# Fitting an antibody to a charged strand of ThiS

A lone tyrosine sits between two glutamates on a strand of ThiS, a thiamine biosynthesis protein from Chloroflexota. It is the only aromatic residue in a site crowded with charges. Our binder is an antibody Fv, made of a VH and a VL domain. Every structure and outcome here is a computed prediction, and none rests on a binding measurement.

The target sequence: MDTVKIVLRDQEYEVKSGMTLRDALTKLGINRESVLATRQGELITDDEILRPGETIRLVAVISGG

The starting Fv: VH: QVQLVQSGAEVKKPGSSVKVSCKASGGSISESAISWVRQAPGQGLEWMGWIDPKRGKTNYAQKFQGRVIITADESSNTAYMELNSLKSEDTAVYYCAKAWKTIIAWDDRIIVDRLLIWGQGTMVTVSS VL: DIVLTQTPLSLPVSLGDQASISCRSSQSLLDSDGNNSLHWYLQKPGQSPKLLIYKASNRASGVPDRFSGSGSGTDFTLKISRVEAEDLGVYFCSQSTDSSTITFGAGTKLELK

Predicted starting complex, target first:
């Protein structure tokens, strides 16, 4: 598959691979400063390139800190 | 966790309409699709339709097309199902349920999937 | 519309038995990702249905590992390795492959002999 799944809460987005996570979040309208991203349970930065067939999980950052 | 609380039981006459509410707490209804399913006494489950509140899109089961109207109000975090021209066969428990939603980014398509969290159900009795 | 046929409609068991429930679809439920959009719900007496298994074989959160789902395409099975009292109720399969329709099987009542 040349697509990537990005999961936030109880919904997911399917985007094309090969872009950075930053570009994907921008296309999806997700504020990159409002989320943390993991790949297979490991934190990743938003300059990571999205790989075909993977799932990236986002966790919302709680404001106030 | 998200919880769905539905409005109370109703007794209706044939030919009338009913509108059941489904209020979400612990999360926004805009982050999911809301599906409506009914169950006649002693019977199985019957899907009626869903709404994607964020995009305002609805999809109705063919059986209910023209009789059912599903709406959502993001400001009150509440979904509604209205069923018109009630018949005795419409006597059932009506459930709302939060569904997993997938957004296909390049063609803006929505896939509504498994029902994650169900409301407690609303009994609607249609009798003369 | 996609029709789901469950067998048996009633399944009497003793506690500790293995139970097996079949769901057959009139059309393939395989989606473009290679997943089967077939889900299982349990409705205990007096309660709302609850998601048990999604996409044929994935257990929902909090579901014990004595529940397993298998199958692909048109033939699906739910198995309970050792039935407990809390497992009694009606099991429904459901499909969501075509987002324009969602359908349910007629249900299988798991009950004590």
């Amino acid at each position: 598959m040349d697509t990537v799944k990005i999961v936030l809460r109880d919904q997911e987005y399917e985007v094309k691979s090969g872009m950075t996570l930053r570009d994907a979040l921008t296309k999806l309208g997700i504020n990159r400063e409002s989320v943390l991203a993991t790949r297979q349970g490991e934190l990743i930065t938003d300059d990571e390139i999205l790989r075909p067939g993977e799932t990236i999980r986002l966790v919302a950052v709680i404001s106030g800190g | 966790q998200v919880q769905l609380v539905q409005s109370g039981a109703e007794v209706k006459k044939p030919g009338s309409s009913v509108k059941v509410s489904c209020k979400a707490s612990g999360g926004s209804i805009s982050e999911s699709a809301i599906s409506w399913v009914r169950q006649a006494p002693g019977q199985g489950l019957e899907w009626m339709g869903w709404i994607d509140p964020k995009r305002g899109k609805t999809n109705y089961a063919q059986k209910f097309q023209g009789r059912v109207i599903i709406t959502a109000d993001e400001s009150s975090n509440t979904a509604y199902m209205e069923l018109n021209s009630l018949k005795s066969e419409d006597t059932a428990v009506y459930y709302c349920a939060k569904a997993w939603k997938t957004i296909i980014a390049w063609d803006d398509r929505i896939i509504v999937d498994r029902l994650l969290i169900w409301g407690q159900g609303t009994m609607v009795t249609v009798s003369s | 519309d996609i029709v789901l046929t469950q067998t048996p409609l009633s399944l009497p068991v003793s506690l500790g038995d293995q139970a097996s429930i079949s769901c057959r679809s009139s059309q393939s439920l395989l989606d473009s990702d290679g997943n089967n959009s077939l889900h299982w719900y349990l409705q205990k007496p007096g309660q709302s249905p609850k998601l048990l298994i999604y996409k044929a074989s994935n257990r929902a959160s909090g579901v014990p590992d004595r529940f397993s789902g298998s199958g692909s395409g048109t033939d699906f099975t739910l198995k309970i390795s050792r039935v407990e009292a809390e497992d009694l109720g009606v099991y429904f399969c459901s499909q969501s492959t075509d987002s324009s329709t969602i359908t349910f099987g007629a249900g299988t009542k798991l009950e004590l002999k």

Numbering runs sequentially along each chain. Antibody residues are marked VH or VL, and unmarked residues belong to the target.

In the starting model, CDR-H3 lies along the tyrosine's strand, making backbone hydrogen bonds with E12 and E14 on either side of Y13. VH K98 forms a salt bridge with D10, and VL D33 forms one with K5. Each mutant is built on the best design so far and compared with it.

## CDR-H3 near V15 and K16

The first mutant combines VH E31N and VH W106D. The glutamate, in CDR-H1, has a salt bridge with R9, and the tryptophan covers T3, E14, V15 and K16. Suppose someone claims this mutant binds better: would you agree?

The prediction disagrees: it binds worse, and the starting design stays. VH N31 only grazes R9, D10 and Q11. VH D106 touches K16 and finds a salt bridge with K27, which probably cannot repay the loss of both a broad aromatic contact and the R9 pairing.

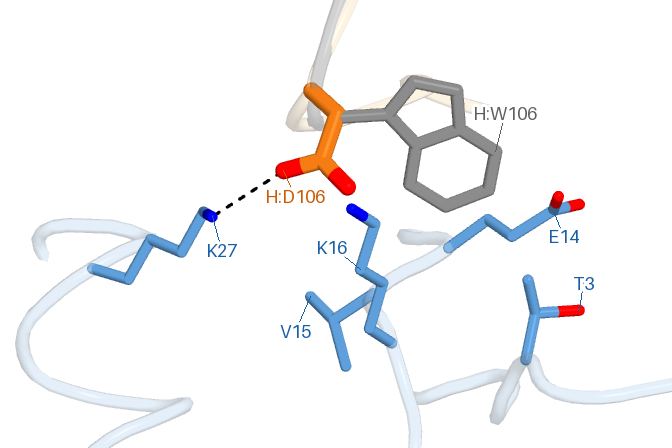
VH W106D is shown with the old side chain in gray, the new one in orange and target residues T3, E14, V15, K16 and K27 in blue. Only one of the repeated predictions is pictured each time, with dashes for its possible hydrogen bonds; the text goes by what most predictions agree on, which may be fewer bonds.

Now take VH A105V with VH W106Y. The alanine meets only E14, backbone to backbone, beside the tryptophan's patch of T3, E14, V15 and K16. Would this pair make binding worse or better?

Better, in the model, and both substitutions are carried forward. VH V105 keeps the backbone bond and nestles against Y13, E14, V15 and K27. VH Y106 covers the same patch and adds a hydrogen bond to E14, although VH W100 loses one to E12. Fuller packing and the new bond could each contribute.

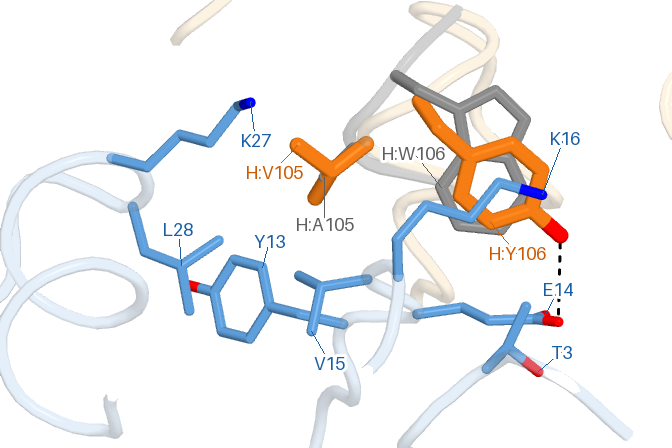
VH A105V and VH W106Y are shown near T3, Y13, E14, V15, K16, K27 and L28.

What happens to affinity when VH V105L replaces the valine lying among Y13, E14, V15 and K27?

Predicted affinity falls, so valine stays. Leucine retains the backbone bond and reaches V15, K27 and L28, but no longer rests against Y13 or E14. Valine branches close to the backbone, which favors a strand and may put its bulk where this spot needs it.

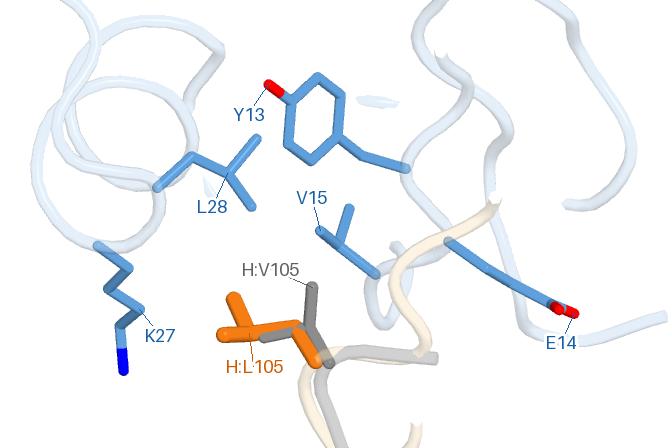
VH V105L is shown with Y13, E14, V15, K27 and L28.

## Around D10 and Q11

VH K101 leans against Q11 and makes a backbone hydrogen bond with E12. Is the VH K101A mutant a worse binder than the best design so far?

No, it is predicted to be better, and alanine is adopted. Its backbone bonds with both D10 and E12. Q11 loses contact with VH W100 but gains hydrogen bonds with VH E31 and VH R55, plus a contact with VH I103. Trimming the lysine seems to make room for these partners.

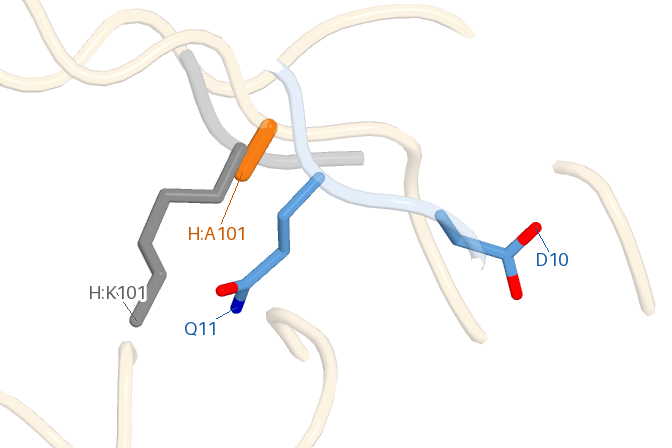
VH K101A is shown beside D10 and Q11.

Does VH A101F, which puts a ring on the residue whose backbone holds D10 and E12, raise, lower or preserve binding?

It lowers predicted binding sharply, and alanine stays. The backbone bonds survive and the ring presses against Q11, but Q11 loses VH R55 and VH I103. The phenylalanine probably crowds out more useful contacts than it makes.

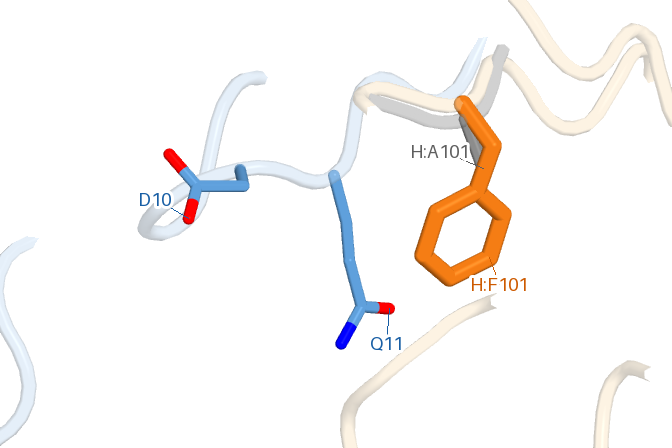
VH A101F is shown beside D10 and Q11.

In CDR-H1, VH S32 just brushes Q11. Do you agree with the claim that VH S32H makes a better binder?

The model agrees, and histidine joins the design. It donates a hydrogen bond to D10, while VH L116 loses contact with that residue. Histidine's longer reach likely gives the carboxylate a polar partner that serine could not supply.

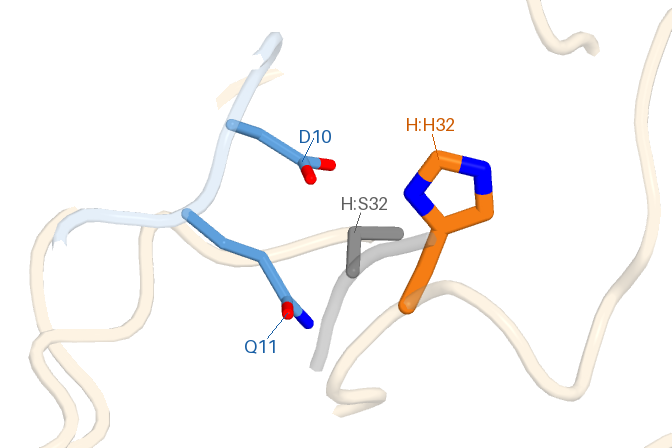
VH S32H is shown with D10 and Q11.

The next mutant pairs VH I103L with VL N35L. The isoleucine rests on Q11 and Y13 and bonds to the E12 and E14 backbone, while the asparagine, in CDR-L1, hardly reaches K5. Would binding get worse or better?

Much worse, by prediction, so neither is kept. VH L103 holds the backbone bonds and Y13 but lets go of Q11, and VL L35 makes no lasting contact. Q11 also loses its hydrogen bonds with VH R55 and VH E31, the latter now pairing with R9. The loosening around Q11 may be the cost, though this mutant alone cannot assign it to either substitution.

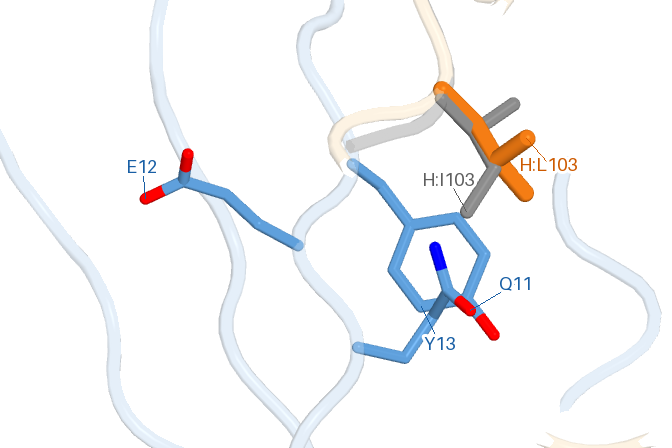
VH I103L is shown with Q11, E12 and Y13.

VH A101 meets D10 and E12 only through its backbone. What happens to affinity with the polar side chain of VH A101Q?

Computed affinity falls, and alanine again stays. Glutamine keeps the backbone bonds, touches Q11 and hydrogen-bonds to it, and VH L116 returns to D10. However, the bonds from VH R55 to Q11 and from VH W100 to E12 are lost. Lysine, phenylalanine and glutamine all touch Q11 and all go without its arginine bond, suggesting that this space is best left open.

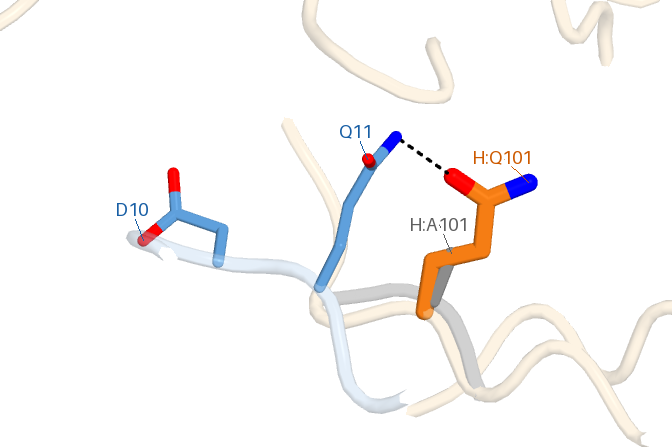
VH A101Q is shown beside D10 and Q11.

## E12 and the neighboring strand

VH T102 touches E12 and hydrogen-bonds to it. Is VH T102R worse at binding than the best design so far?

No, the prediction is better, and arginine is carried forward. It lies against E12 and forms a salt bridge with it. Charge pairing probably suits this acidic stretch more than a neutral hydroxyl does, even though VL D33 now sits close to the like charge of E12.

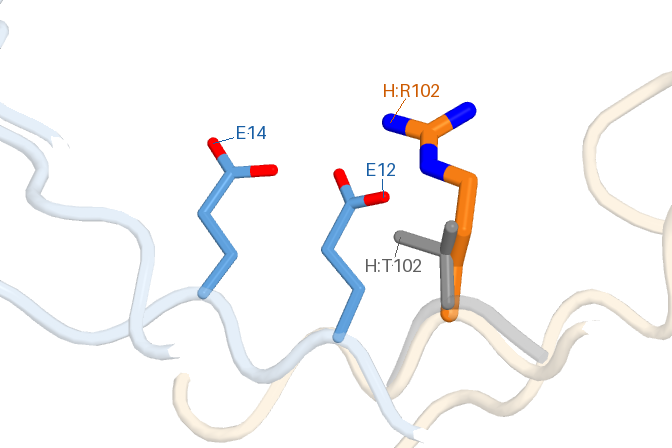
VH T102R is shown with E12 and E14.

VL D33 has a salt bridge with K5 but lies near the negative charges of E12 and E14. Does VL D33T raise, lower or preserve binding?

It roughly preserves predicted binding, so the aspartate remains. Threonine still touches K5, with neither the salt bridge nor the repulsion. The two losses plausibly cancel.

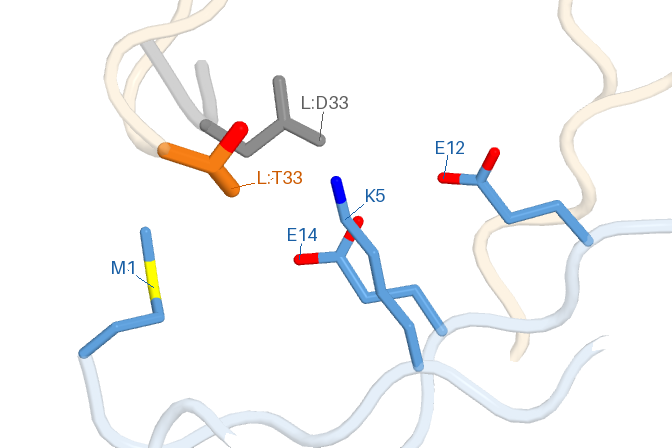
VL D33T is shown with M1, K5, E12 and E14.

VH W100 lies over V7, D10 and E12, and at this stage hydrogen-bonds to E12. Would you agree that VH W100Y binds better?

The model does not: the two are about equal, and tryptophan stays. Tyrosine gives up V7 but keeps D10, E12 and the hydrogen bond. An aromatic ring with a donor group appears to be enough here.

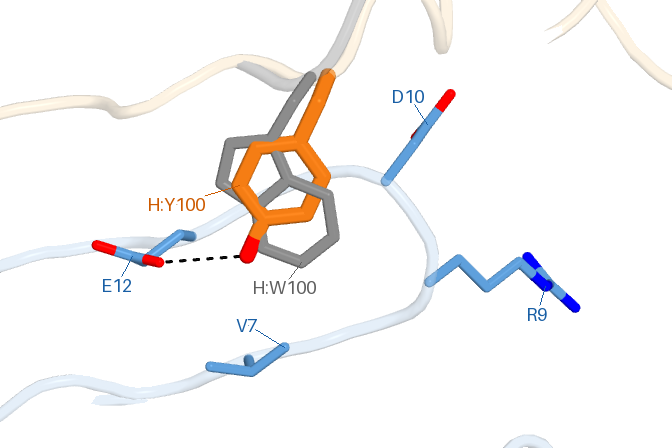
VH W100Y is shown with V7, R9, D10 and E12.

## Y13 and its surroundings

VH R55, in CDR-H2, hydrogen-bonds to Q11 and Y13, while VL N35 only skims K5. Would VH R55F together with VL N35D make binding worse or better?

Worse, according to the model, and both are dropped. The phenylalanine settles against Y13, and VH K54 picks up hydrogen bonds to Y13 and the L28 backbone. VL D35 finds no steady partner. Losing the arginine's bonds is a plausible cause, but the VL substitution could share the blame.

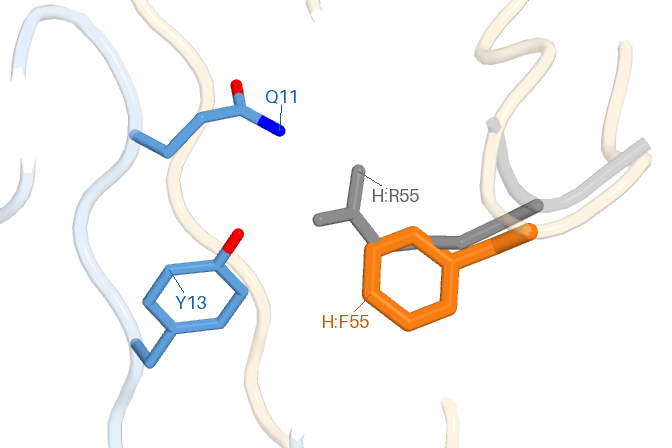
VH R55F is shown with Q11 and Y13.

What happens to affinity with VH I103N, a polar replacement for the isoleucine that touches Q11 and Y13?

Predicted affinity falls steeply, and isoleucine stays. Asparagine keeps the backbone bonds with E12 and E14 and still meets Y13, but Q11 slips away. VH K54 gains a hydrogen bond to Y13. A small amide is probably a poor substitute for a hydrophobic, strand-favoring side chain beside this ring.

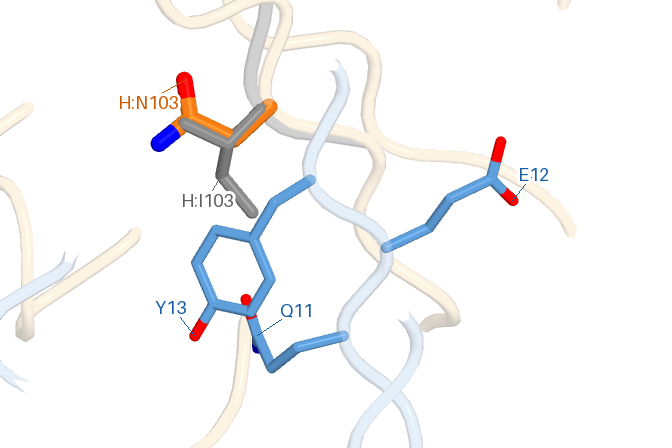
VH I103N is shown with Q11, E12 and Y13.

VH R55L changes only the arginine that bonds to Q11 and Y13. Is this mutant worse than the best design so far?

Yes, it is predicted to be worse and is set aside. Leucine makes no stable contact with the target. With nothing else substituted, this suggests that the arginine's hydrogen bonds matter.

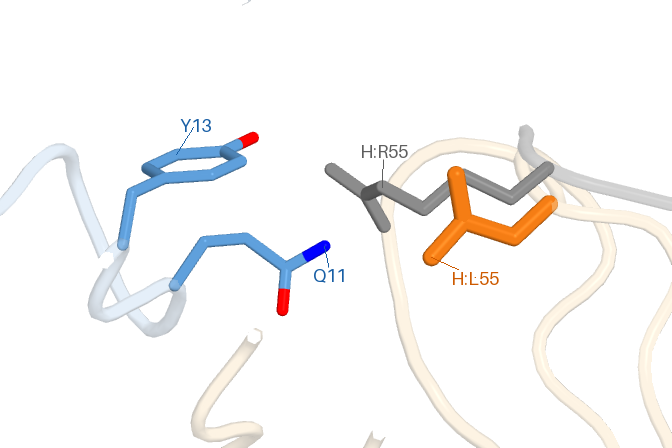
VH R55L is shown with Q11 and Y13.

Does VH I103L by itself, at the position resting on Q11 and Y13, raise, lower or preserve binding?

It lowers modelled binding, so isoleucine remains. Leucine keeps the same partners and backbone bonds, and VH V105 gains L28, but VH R55 loses its bond to Y13. Isoleucine's shape may position that ring better. The drop was larger with VL N35L included, which hints at a separate cost that the faint K5 contact does not explain.

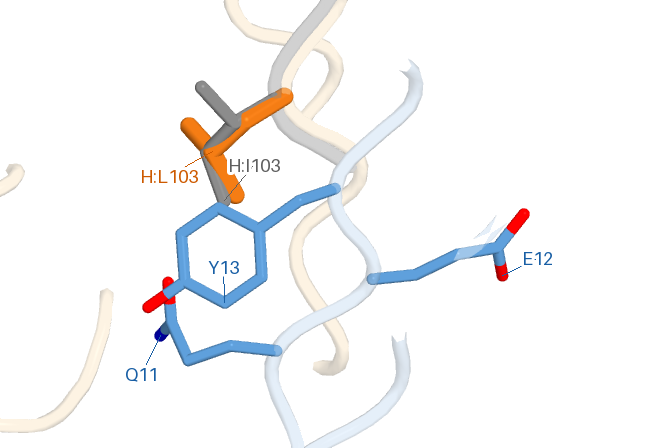
VH I103L is shown with Q11, E12 and Y13.

Consider VH K54S with VH Y106K. The lysine just grazes Y13, and the tyrosine covers T3, E14, V15 and K16 while hydrogen-bonding to E14. Do you agree that this pair binds better?

The prediction says it binds worse, and neither is adopted. Neither new residue holds a steady contact, and VH V105 stops lying against E14, though VH E31 gains a salt bridge with R9. The missing ring is the likelier cause, since it did far more at the interface, but the two substitutions are not separated.

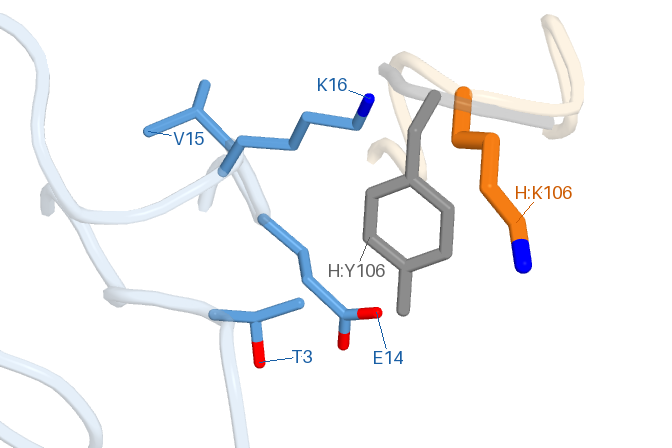
VH Y106K is shown with T3, E14, V15 and K16.

Would VH R55N, which offers an amide in place of the arginine bonded to Q11 and Y13, make binding worse or better?

Worse, as modelled, and arginine stays. Asparagine makes no lasting target contact. It can form hydrogen bonds but is probably too short to make these ones.

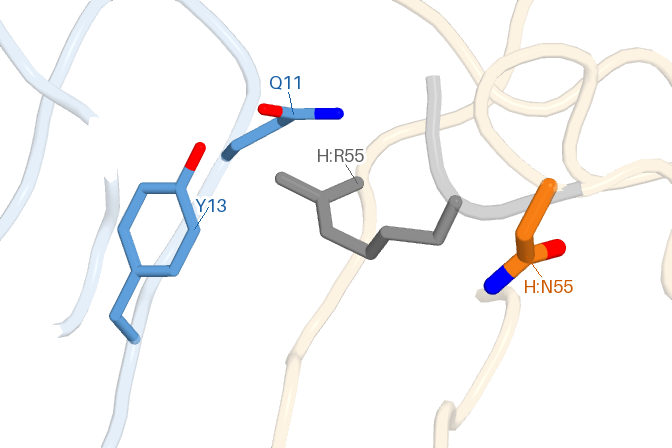
VH R55N is shown with Q11 and Y13.

## The whole interface

The best design overall carries S32H, K101A, T102R, A105V and W106Y, all in VH. It is predicted to bind far better than the starting Fv, and its interface is modelled with confidence.

Its sequence: VH: QVQLVQSGAEVKKPGSSVKVSCKASGGSISEHAISWVRQAPGQGLEWMGWIDPKRGKTNYAQKFQGRVIITADESSNTAYMELNSLKSEDTAVYYCAKAWARIIVYDDRIIVDRLLIWGQGTMVTVSS VL: DIVLTQTPLSLPVSLGDQASISCRSSQSLLDSDGNNSLHWYLQKPGQSPKLLIYKASNRASGVPDRFSGSGSGTDFTLKISRVEAEDLGVYFCSQSTDSSTITFGAGTKLELK

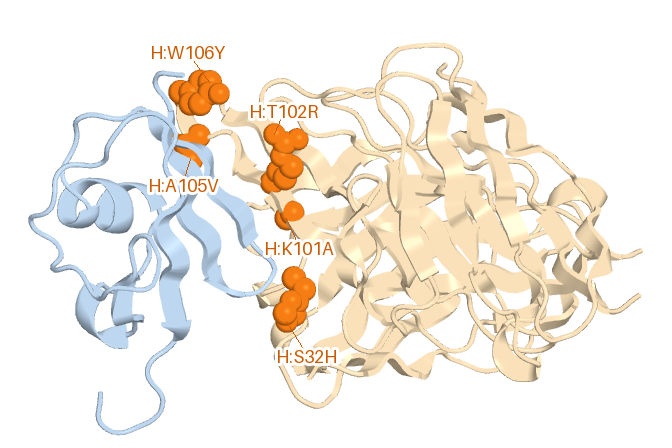
The final complex is shown with the target in pale blue, the binder in pale orange and the side chains that differ from the start as orange spheres.

The predictions favor a CDR-H3 whose backbone pairs with D10, E12 and E14 through VH positions 101, 103 and 105. Those bonds persist in mutants that fare poorly, so side-chain fit matters too. The preferred residues are a small alanine at VH 101, leaving room around Q11, and the beta-branched isoleucine and valine at VH 103 and 105, against Y13.

Around that core, the models favor donors and positive charges with enough reach: VH H32 and VH K98 for D10, VH R102 for E12, and VH R55 for Q11 and Y13. Aromatic rings serve at VH 100, where tryptophan and tyrosine are comparable, and at VH 106, although that position only changed alongside others. VL 33 accepts aspartate or threonine.

The predictions argue against bulk at VH 101, leucine at VH 103 or 105, asparagine at VH 103 and shorter side chains at VH 55. More tentatively, they also disfavor trading the ring at VH 106 for a charge.